The target was a bacterial member of the glyoxalase/bleomycin resistance protein/dihydroxybiphenyl dioxygenase family, with the sequence: MKQFAPVGYQSVTPYFIVSNADQMIEFLVTAFYAEELNRHTDETGTVTHAEVRIGDTVVEISEGNDRFPSRVNTLHVFVENTDDCFKRALDAGAETLYEPSDMPYGERSGGIVDPFGNHWYIATFTKGSGSGYYG

Its binding site spanned strands, an adjoining acidic loop and a small part of a helix. The starting design was a 77-residue helical minibinder: SRVEEFAKKLVEAYFSGPMRVYENAAKEFAETSNDEDKKKLVEKLAEGLKERAKTKKAKRNAKSAVKRLKRLLFENQ

Here is the predicted structure of the unmutated complex.
Amino acid sequence: MKQFAPVGYQSVTPYFIVSNADQMIEFLVTAFYAEELNRHTDETGTVTHAEVRIGDTVVEISEGNDRFPSRVNTLHVFVENTDDCFKRALDAGAETLYEPSDMPYGERSGGIVDPFGNHWYIATFTKGSGSGYYG
Amino acid sequence: SRVEEFAKKLVEAYFSGPMRVYENAAKEFAETSNDEDKKKLVEKLAEGLKERAKTKKAKRNAKSAVKRLKRLLFENQ
């Protein structure tokens, strides 16, 4: 089978263009246990391209500029434990969008807005709920 | 030399992009070079990045980039 993407990469990649990309990388490492894969900078150390892995997904990060200004994203992220991730995100500077709670469709979910304006719906799939959405 | 040509290409791509140019050149070198030349490439990259890095932050990131190149050259043989 012909491979169209590097091993470990997915067909659609979240791409964060932000102010203070170094801090964005630190936030992802702290809140989501992201693994930094690479970080390229200009001569002053401004991040021009970086990649981190969250679970099975690579995401891209770069510093915004006049040609490619910063933008916000909305993401749904599955994690091992929603409450732990939610708390780490708040400790790292995120604000509550909604408190963690058990959802009728079989997951525990809490929402945050990160310091860069992105919305994250943090969730853990709960086996055995059995109801129709996943079942 | 071939080592010097690749080192110059990697340094330039590291600071000015595109990242794909960097990654492709590093992979090509890994697949087509002996271990002695791989060691020289790592040394030349470290020298080139350190020479152009203008801040403490840029120098710290450069050291991390050198470590990543070492892994690519010697762990994916």
């Amino acid at each position: 089978m012909k491979q169209f993407a590097p091993v470990g990469y997915q067909s659609v990649t979240p791409y964060f263009i932000v102010s203070n990309a170094d801090q964005m990388i630190e936030f992802l490492v702290t809140a989501f246990y992201a693994e930094e894969l690479n970080r390229h900078t200009d001569e002053t150390g401004t991040v021009t391209h970086a990649e981190v892995r969250i679970g099975d997904t690579v995401v891209e990060i770069s510093e915004g500029n006049d040609r490619f200004p910063s933008r916000v994203n909305t993401l749904h992220v599955f994690v091992e434990n929603t409450d732990d991730c939610f708390k780490r995100a708040l400790d790292a500077g995120a604000e509550t969008l909604y408190e963690p709670s058990d959802m009728p469709y079989g997951e525990r979910s809490g929402g945050i807005v990160d310091p860069f304006g992105n919305h994250w719906y943090i969730a853990t799939f709960t086996k055995g709920s059995g109801s129709g959405y996943y079942g | 030399s071939r080592v010097e040509e690749f080192a110059k290409k990697l340094v330039e791509a590291y600071f000015s992009g595109p990242m794909r140019v960097y990654e492709n050149a590093a992979k090509e070198f890994a697949e087509t070079s002996n271990d002695e030349d791989k060691k020289k490439l790592v040394e030349k990259l470290a020298e080139g990045l350190k020479e152009r890095a203008k801040t403490k932050k840029a120098k710290r990131n450069a050291k991390s980039a050198v470590k990543r190149l070492k892994r690519l050259l010697f762990e994916n043989q």

All structures and effects on binding were computed, not measured. Each candidate was made from the incumbent, the best design up to that point. Residues belong to the binder unless marked as the target's.

## Candidate 1: A13E/Y14L/A53S

With A13E/Y14L/A53S, binding was predicted to be far poorer. Y14, in helix 1, had packed on target H40, while A13 and A53 had only grazed target H40 and E43, respectively. The variant could not be placed reliably. Loss of the aromatic ring was a plausible cause, though it was not isolated.

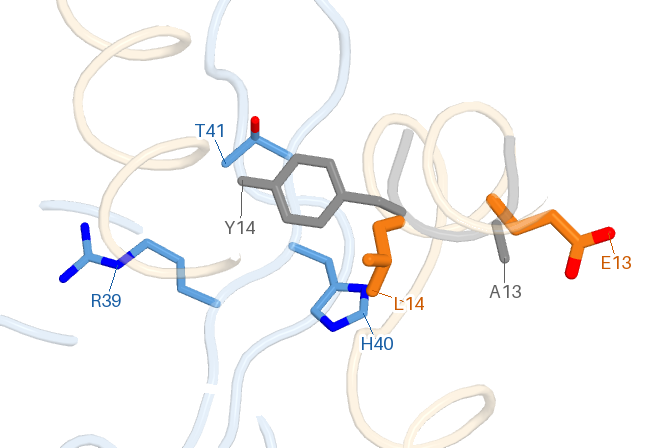
Y14L and A13E overlaid on the incumbent's pose near target H40, with old side chains gray, new ones orange and target residues blue. Dashes in these pictures mark polar contacts in a single prediction; the description keeps to bonds found in a majority of the models.

## Candidate 2: Y14D/A58Y

The prediction for Y14D/A58Y was much worse binding, with no dependable pose. Aspartate offered little surface to replace the ring against target H40, and tyrosine may have been too bulky where A58 had rested on target T44.

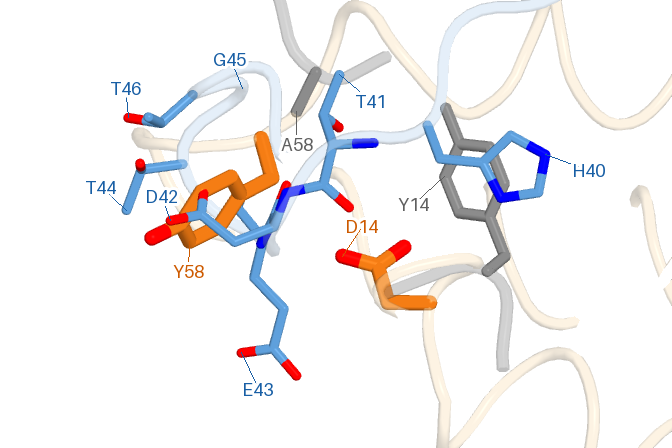
A58Y and Y14D overlaid on the incumbent's pose near target H40 and T44.

## Candidate 3: M19V/E43K

The M19V/E43K variant was predicted to engage the target more strongly than the incumbent, and both mutations were carried forward. In helix 2, V19 packed on target H40 and H49 just as methionine had, while binder position 43 made no steady contact before or after. The contacts thus left the gain unexplained, although a less flexible side chain or a more positive charge might have helped.

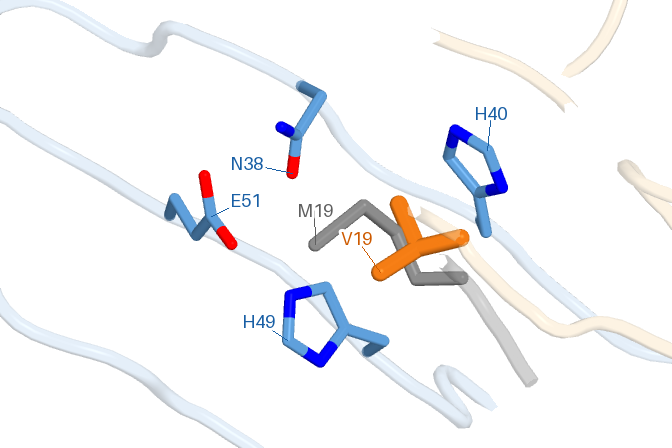
M19V beside target H40 and H49.

## Candidate 4: Y14Q/V19L

As a result of Y14Q/V19L, predicted affinity fell sharply and the pose became uncertain. Both positions had packed on target H40. Glutamine lacked a ring and leucine reached farther than valine, so either could have disturbed that patch.

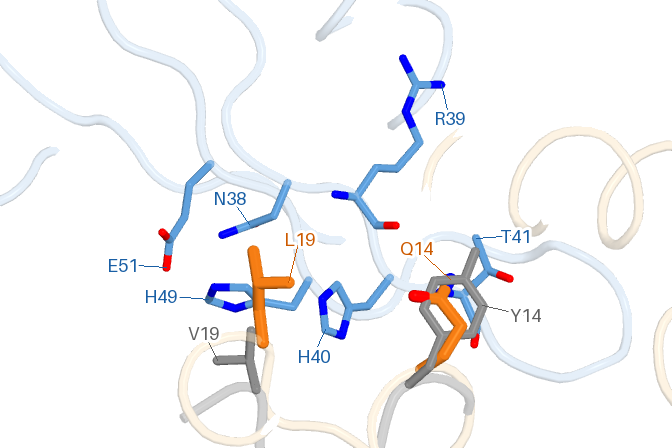
V19L and Y14Q overlaid on the incumbent's pose near target H40 and H49.

## Candidate 5: Y14Q/F15V/K54R/R68L

Modelled binding after Y14Q/F15V/K54R/R68L was far weaker, and no reliable complex emerged. The mutations removed the rings lying on target H40, D42 and E43, along with the charge through which R68 had paired with target E36. Their separate effects could not be resolved.

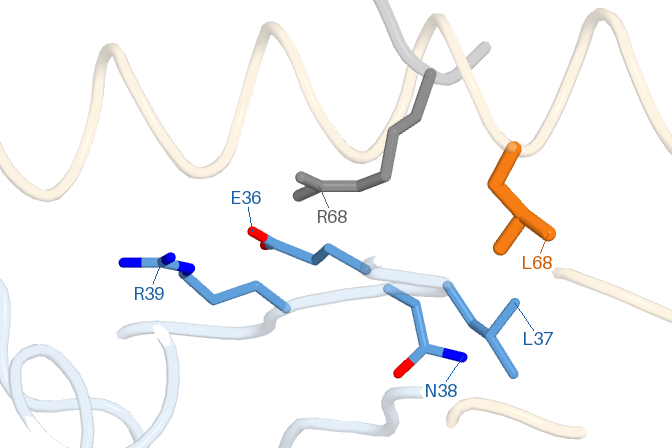
R68L beside target E36 and N38.

## Candidate 6: Y22Q/K54G

Once Y22Q/K54G was made, binding was expected to be far poorer, and the binder's placement was unclear. Y22 had packed on target H40, and K54 had held target E43 through packing, a salt bridge and a backbone hydrogen bond. Glutamine may have covered the histidine poorly, while glycine removed the charge and perhaps loosened the binder's loop.

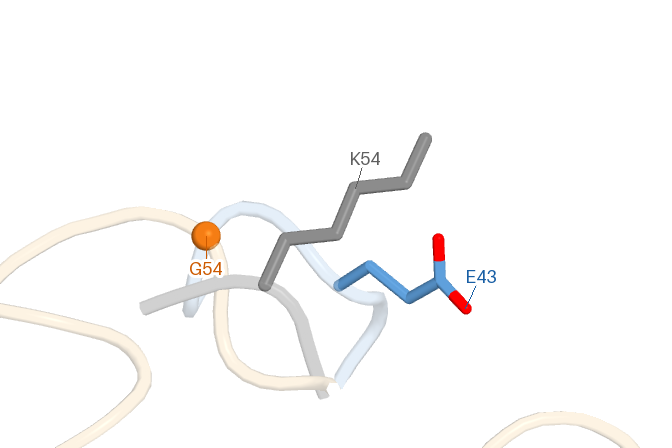
K54G beside target E43.

## Candidate 7: Y14H/F15Y/K54E

For Y14H/F15Y/K54E, the computed verdict was much worse binding. Keeping rings at positions 14 and 15 did not suffice for a trustworthy pose. K54E put a negative charge where lysine had paired with target E43, so repulsion probably contributed.

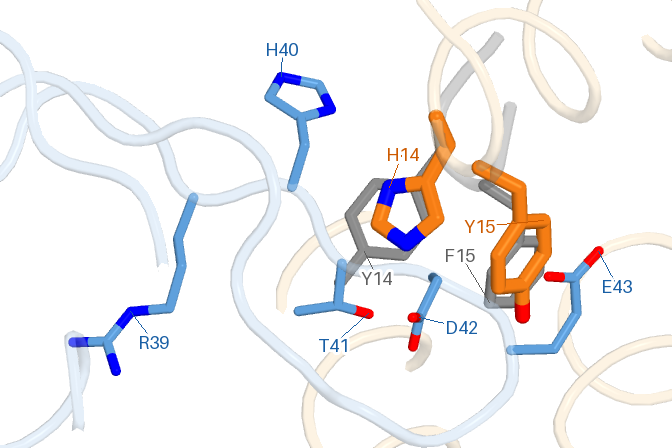
F15Y and Y14H near target H40, D42 and E43.

## Candidate 8: Y14L/K54Q/A58Y/R68Y

In the prediction, Y14L/K54Q/A58Y/R68Y engaged the target far less strongly than the incumbent did and had no settled pose. It gave up a ring on target H40 and the charges facing target E43 and E36, and added bulk near target T44. Any of these might have mattered.

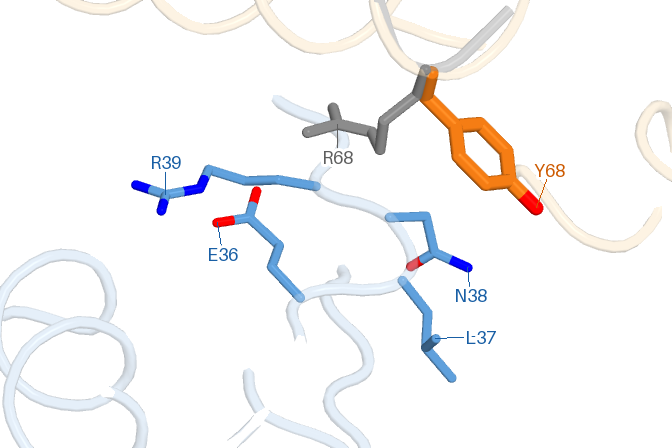
R68Y overlaid on the incumbent's pose near target E36 and N38.

## Candidate 9: Y14L/R68F

Y14L/R68F lowered computed affinity greatly, leaving the new contacts undefined. Phenylalanine could not reproduce the salt bridge from R68 to target E36, but the recurrence of large losses whenever Y14 was replaced pointed toward its packing on target H40.

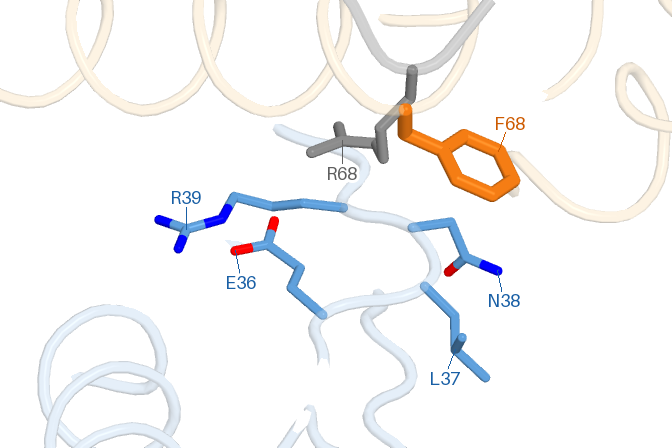
R68F beside target E36 and N38.

## Candidate 10: F15L/Y22L/R68W

Predicted binding after F15L/Y22L/R68W was far weaker, with no credible pose even though Y14 remained. The replaced residues had touched target D42 and E43, H40, and E36 and N38, respectively. Losing the second ring on target H40, or accommodating a large tryptophan, could have been responsible.

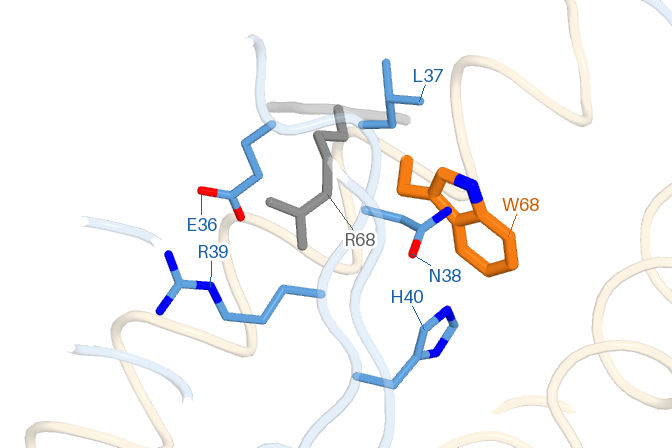
R68W near target E36, N38 and H40.

## Candidate 11: R20P/R52V/R68Y

With R20P/R52V/R68Y, binding was predicted to be much poorer, and the complex was ill defined. R52 and R68 had formed salt bridges with target E43 and E36, which neither replacement could make. R20 had no steady contact, but proline may have distorted helix 2.

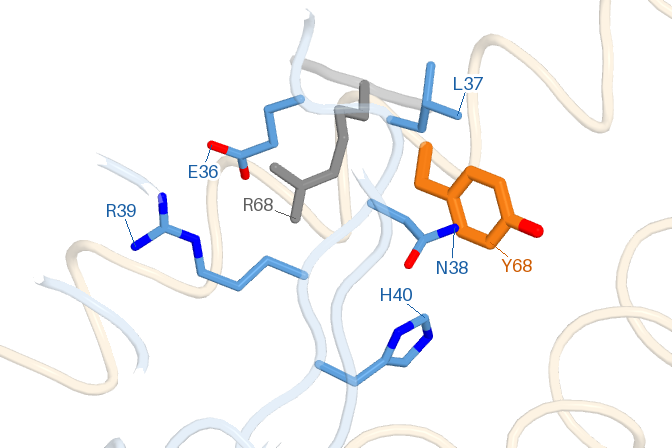
R68Y near target E36, N38 and H40.

## Candidate 12: K54M/R68Y

The prediction for K54M/R68Y was worse binding, though the pose survived. M54 kept the packing and backbone hydrogen bond with target E43, and Y68 still packed on target N38, but both salt bridges disappeared. New hydrogen bonds from N61 to target D22 and R39 apparently did not compensate.

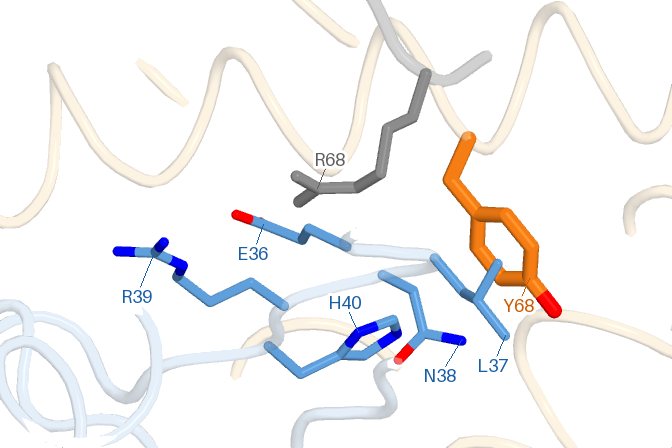
R68Y beside target E36, N38 and R39.

## Candidate 13: F15I/R52E/N61Q

The F15I/R52E/N61Q variant was modelled as engaging far less strongly than the incumbent, in no definite orientation. R52E reversed a charge paired with target E43, making repulsion a reasonable explanation. Changes where F15 had met target D42 and E43, and N61 had met target T41, may also have contributed.

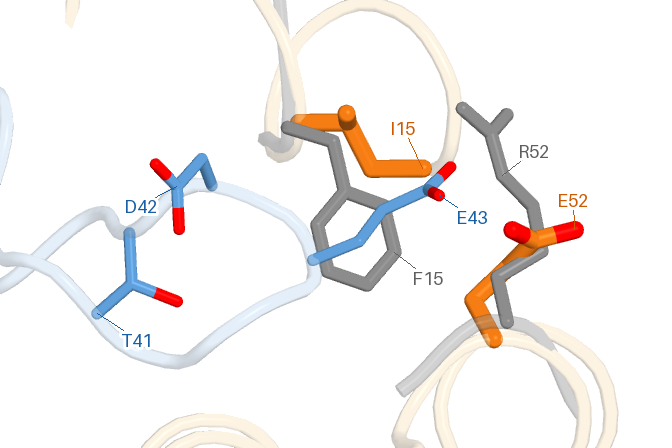
F15I and R52E overlaid on the incumbent's pose near target D42 and E43.

## Candidate 14: F15L/S64Y/R68E

As a result of F15L/S64Y/R68E, predicted affinity increased, and this candidate became the incumbent. L15 preserved the packing on target D42 and E43. In helix 4, where S64 had made no steady contact, Y64 packed on and hydrogen-bonded to target R39. E68 stayed against target N38 and traded the salt bridge with target E36 for a hydrogen bond to target H40.

Y14 also gained packing on target R39 and T41 and a hydrogen bond to the former's backbone. Broader coverage of this strand probably explained the improvement, though no single mutation could be credited.

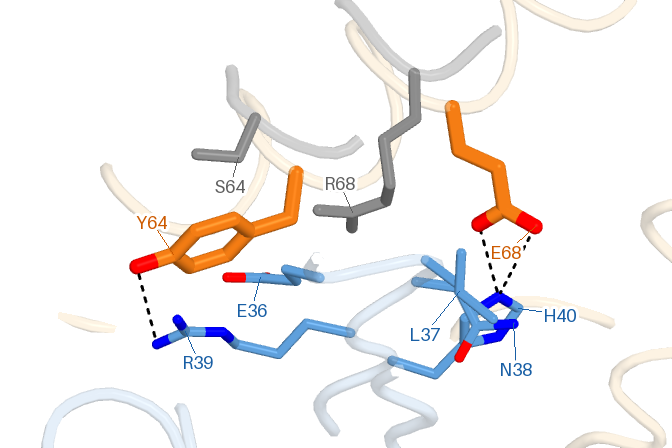
R68E and S64Y near target N38, R39 and H40.

## Candidate 15: P18E/Y22F/N34S/R71Y

Computed binding after P18E/Y22F/N34S/R71Y was stronger, and all four mutations were kept. F22 still packed on target H40, suggesting that the hydroxyl was dispensable. Positions 18 and 34 made no steady contact before or after, while hydrogen bonds from R71 to the backbone of target L37 and from R20 to target Y9 were lost. The contacts did not account for the gain.

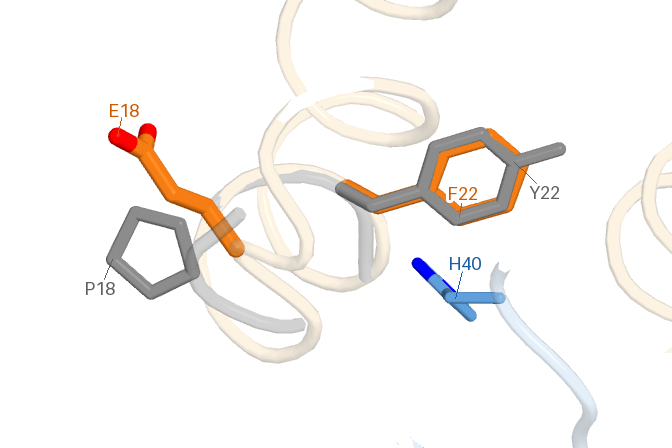
Y22F and P18E, shown with target H40.

## Candidate 16: V19R/R20Y

With V19R/R20Y, binding was expected to be poorer, so the incumbent stood. R19 packed on and hydrogen-bonded to target H49 but lost valine's contact with target H40. R20 had by then formed a salt bridge with target E51, whereas Y20 made no lasting contact. Either loss could have explained the decline.

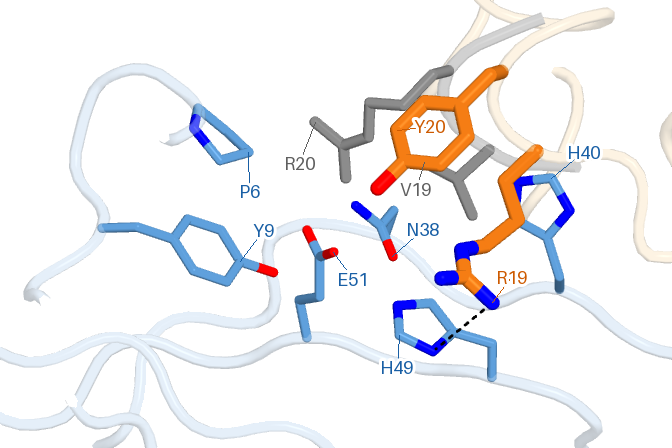
V19R and R20Y near target H40, H49 and E51.

## What the predictions favored

The best design was candidate 15, which combined M19V/E43K, F15L/S64Y/R68E and P18E/Y22F/N34S/R71Y. It had a confidently modelled interface and was predicted to bind far better than the starting design. Its sequence was: SRVEEFAKKLVEAYLSGEVRVFENAAKEFAETSSDEDKKKLVKKLAEGLKERAKTKKAKRNAKYAVKELKYLLFENQ

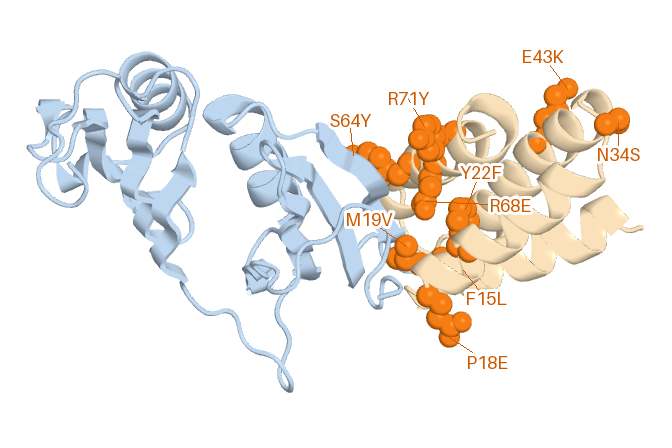
The final complex, with the target pale blue, the binder pale orange and side chains that differ from the start as orange spheres.

Because mutations always came in groups, the preferences at individual positions remained inferences. The predictions favored hydrophobic packing around target H40, supplied by tyrosine at 14, an aromatic ring at 22 and a compact valine at 19. Along the same target strand, they favored side chains able both to pack and to hydrogen-bond: N61 at target T41, Y64 at target R39, and E68 at target N38 and H40.

The target's acidic residues were best met by positive charges, with R52 and K54 at target E43, K57 at target D22 and R20 at target E51. Leucine sufficed at 15 against target D42 and E43, while the small T55 and A58 lay against target T44.

The changes to avoid were those that accompanied predicted losses, chiefly replacing Y14, removing the ring at 22, neutralizing or reversing the charge at 52 or 54, placing tyrosine at 58, and exchanging R20 for proline or tyrosine.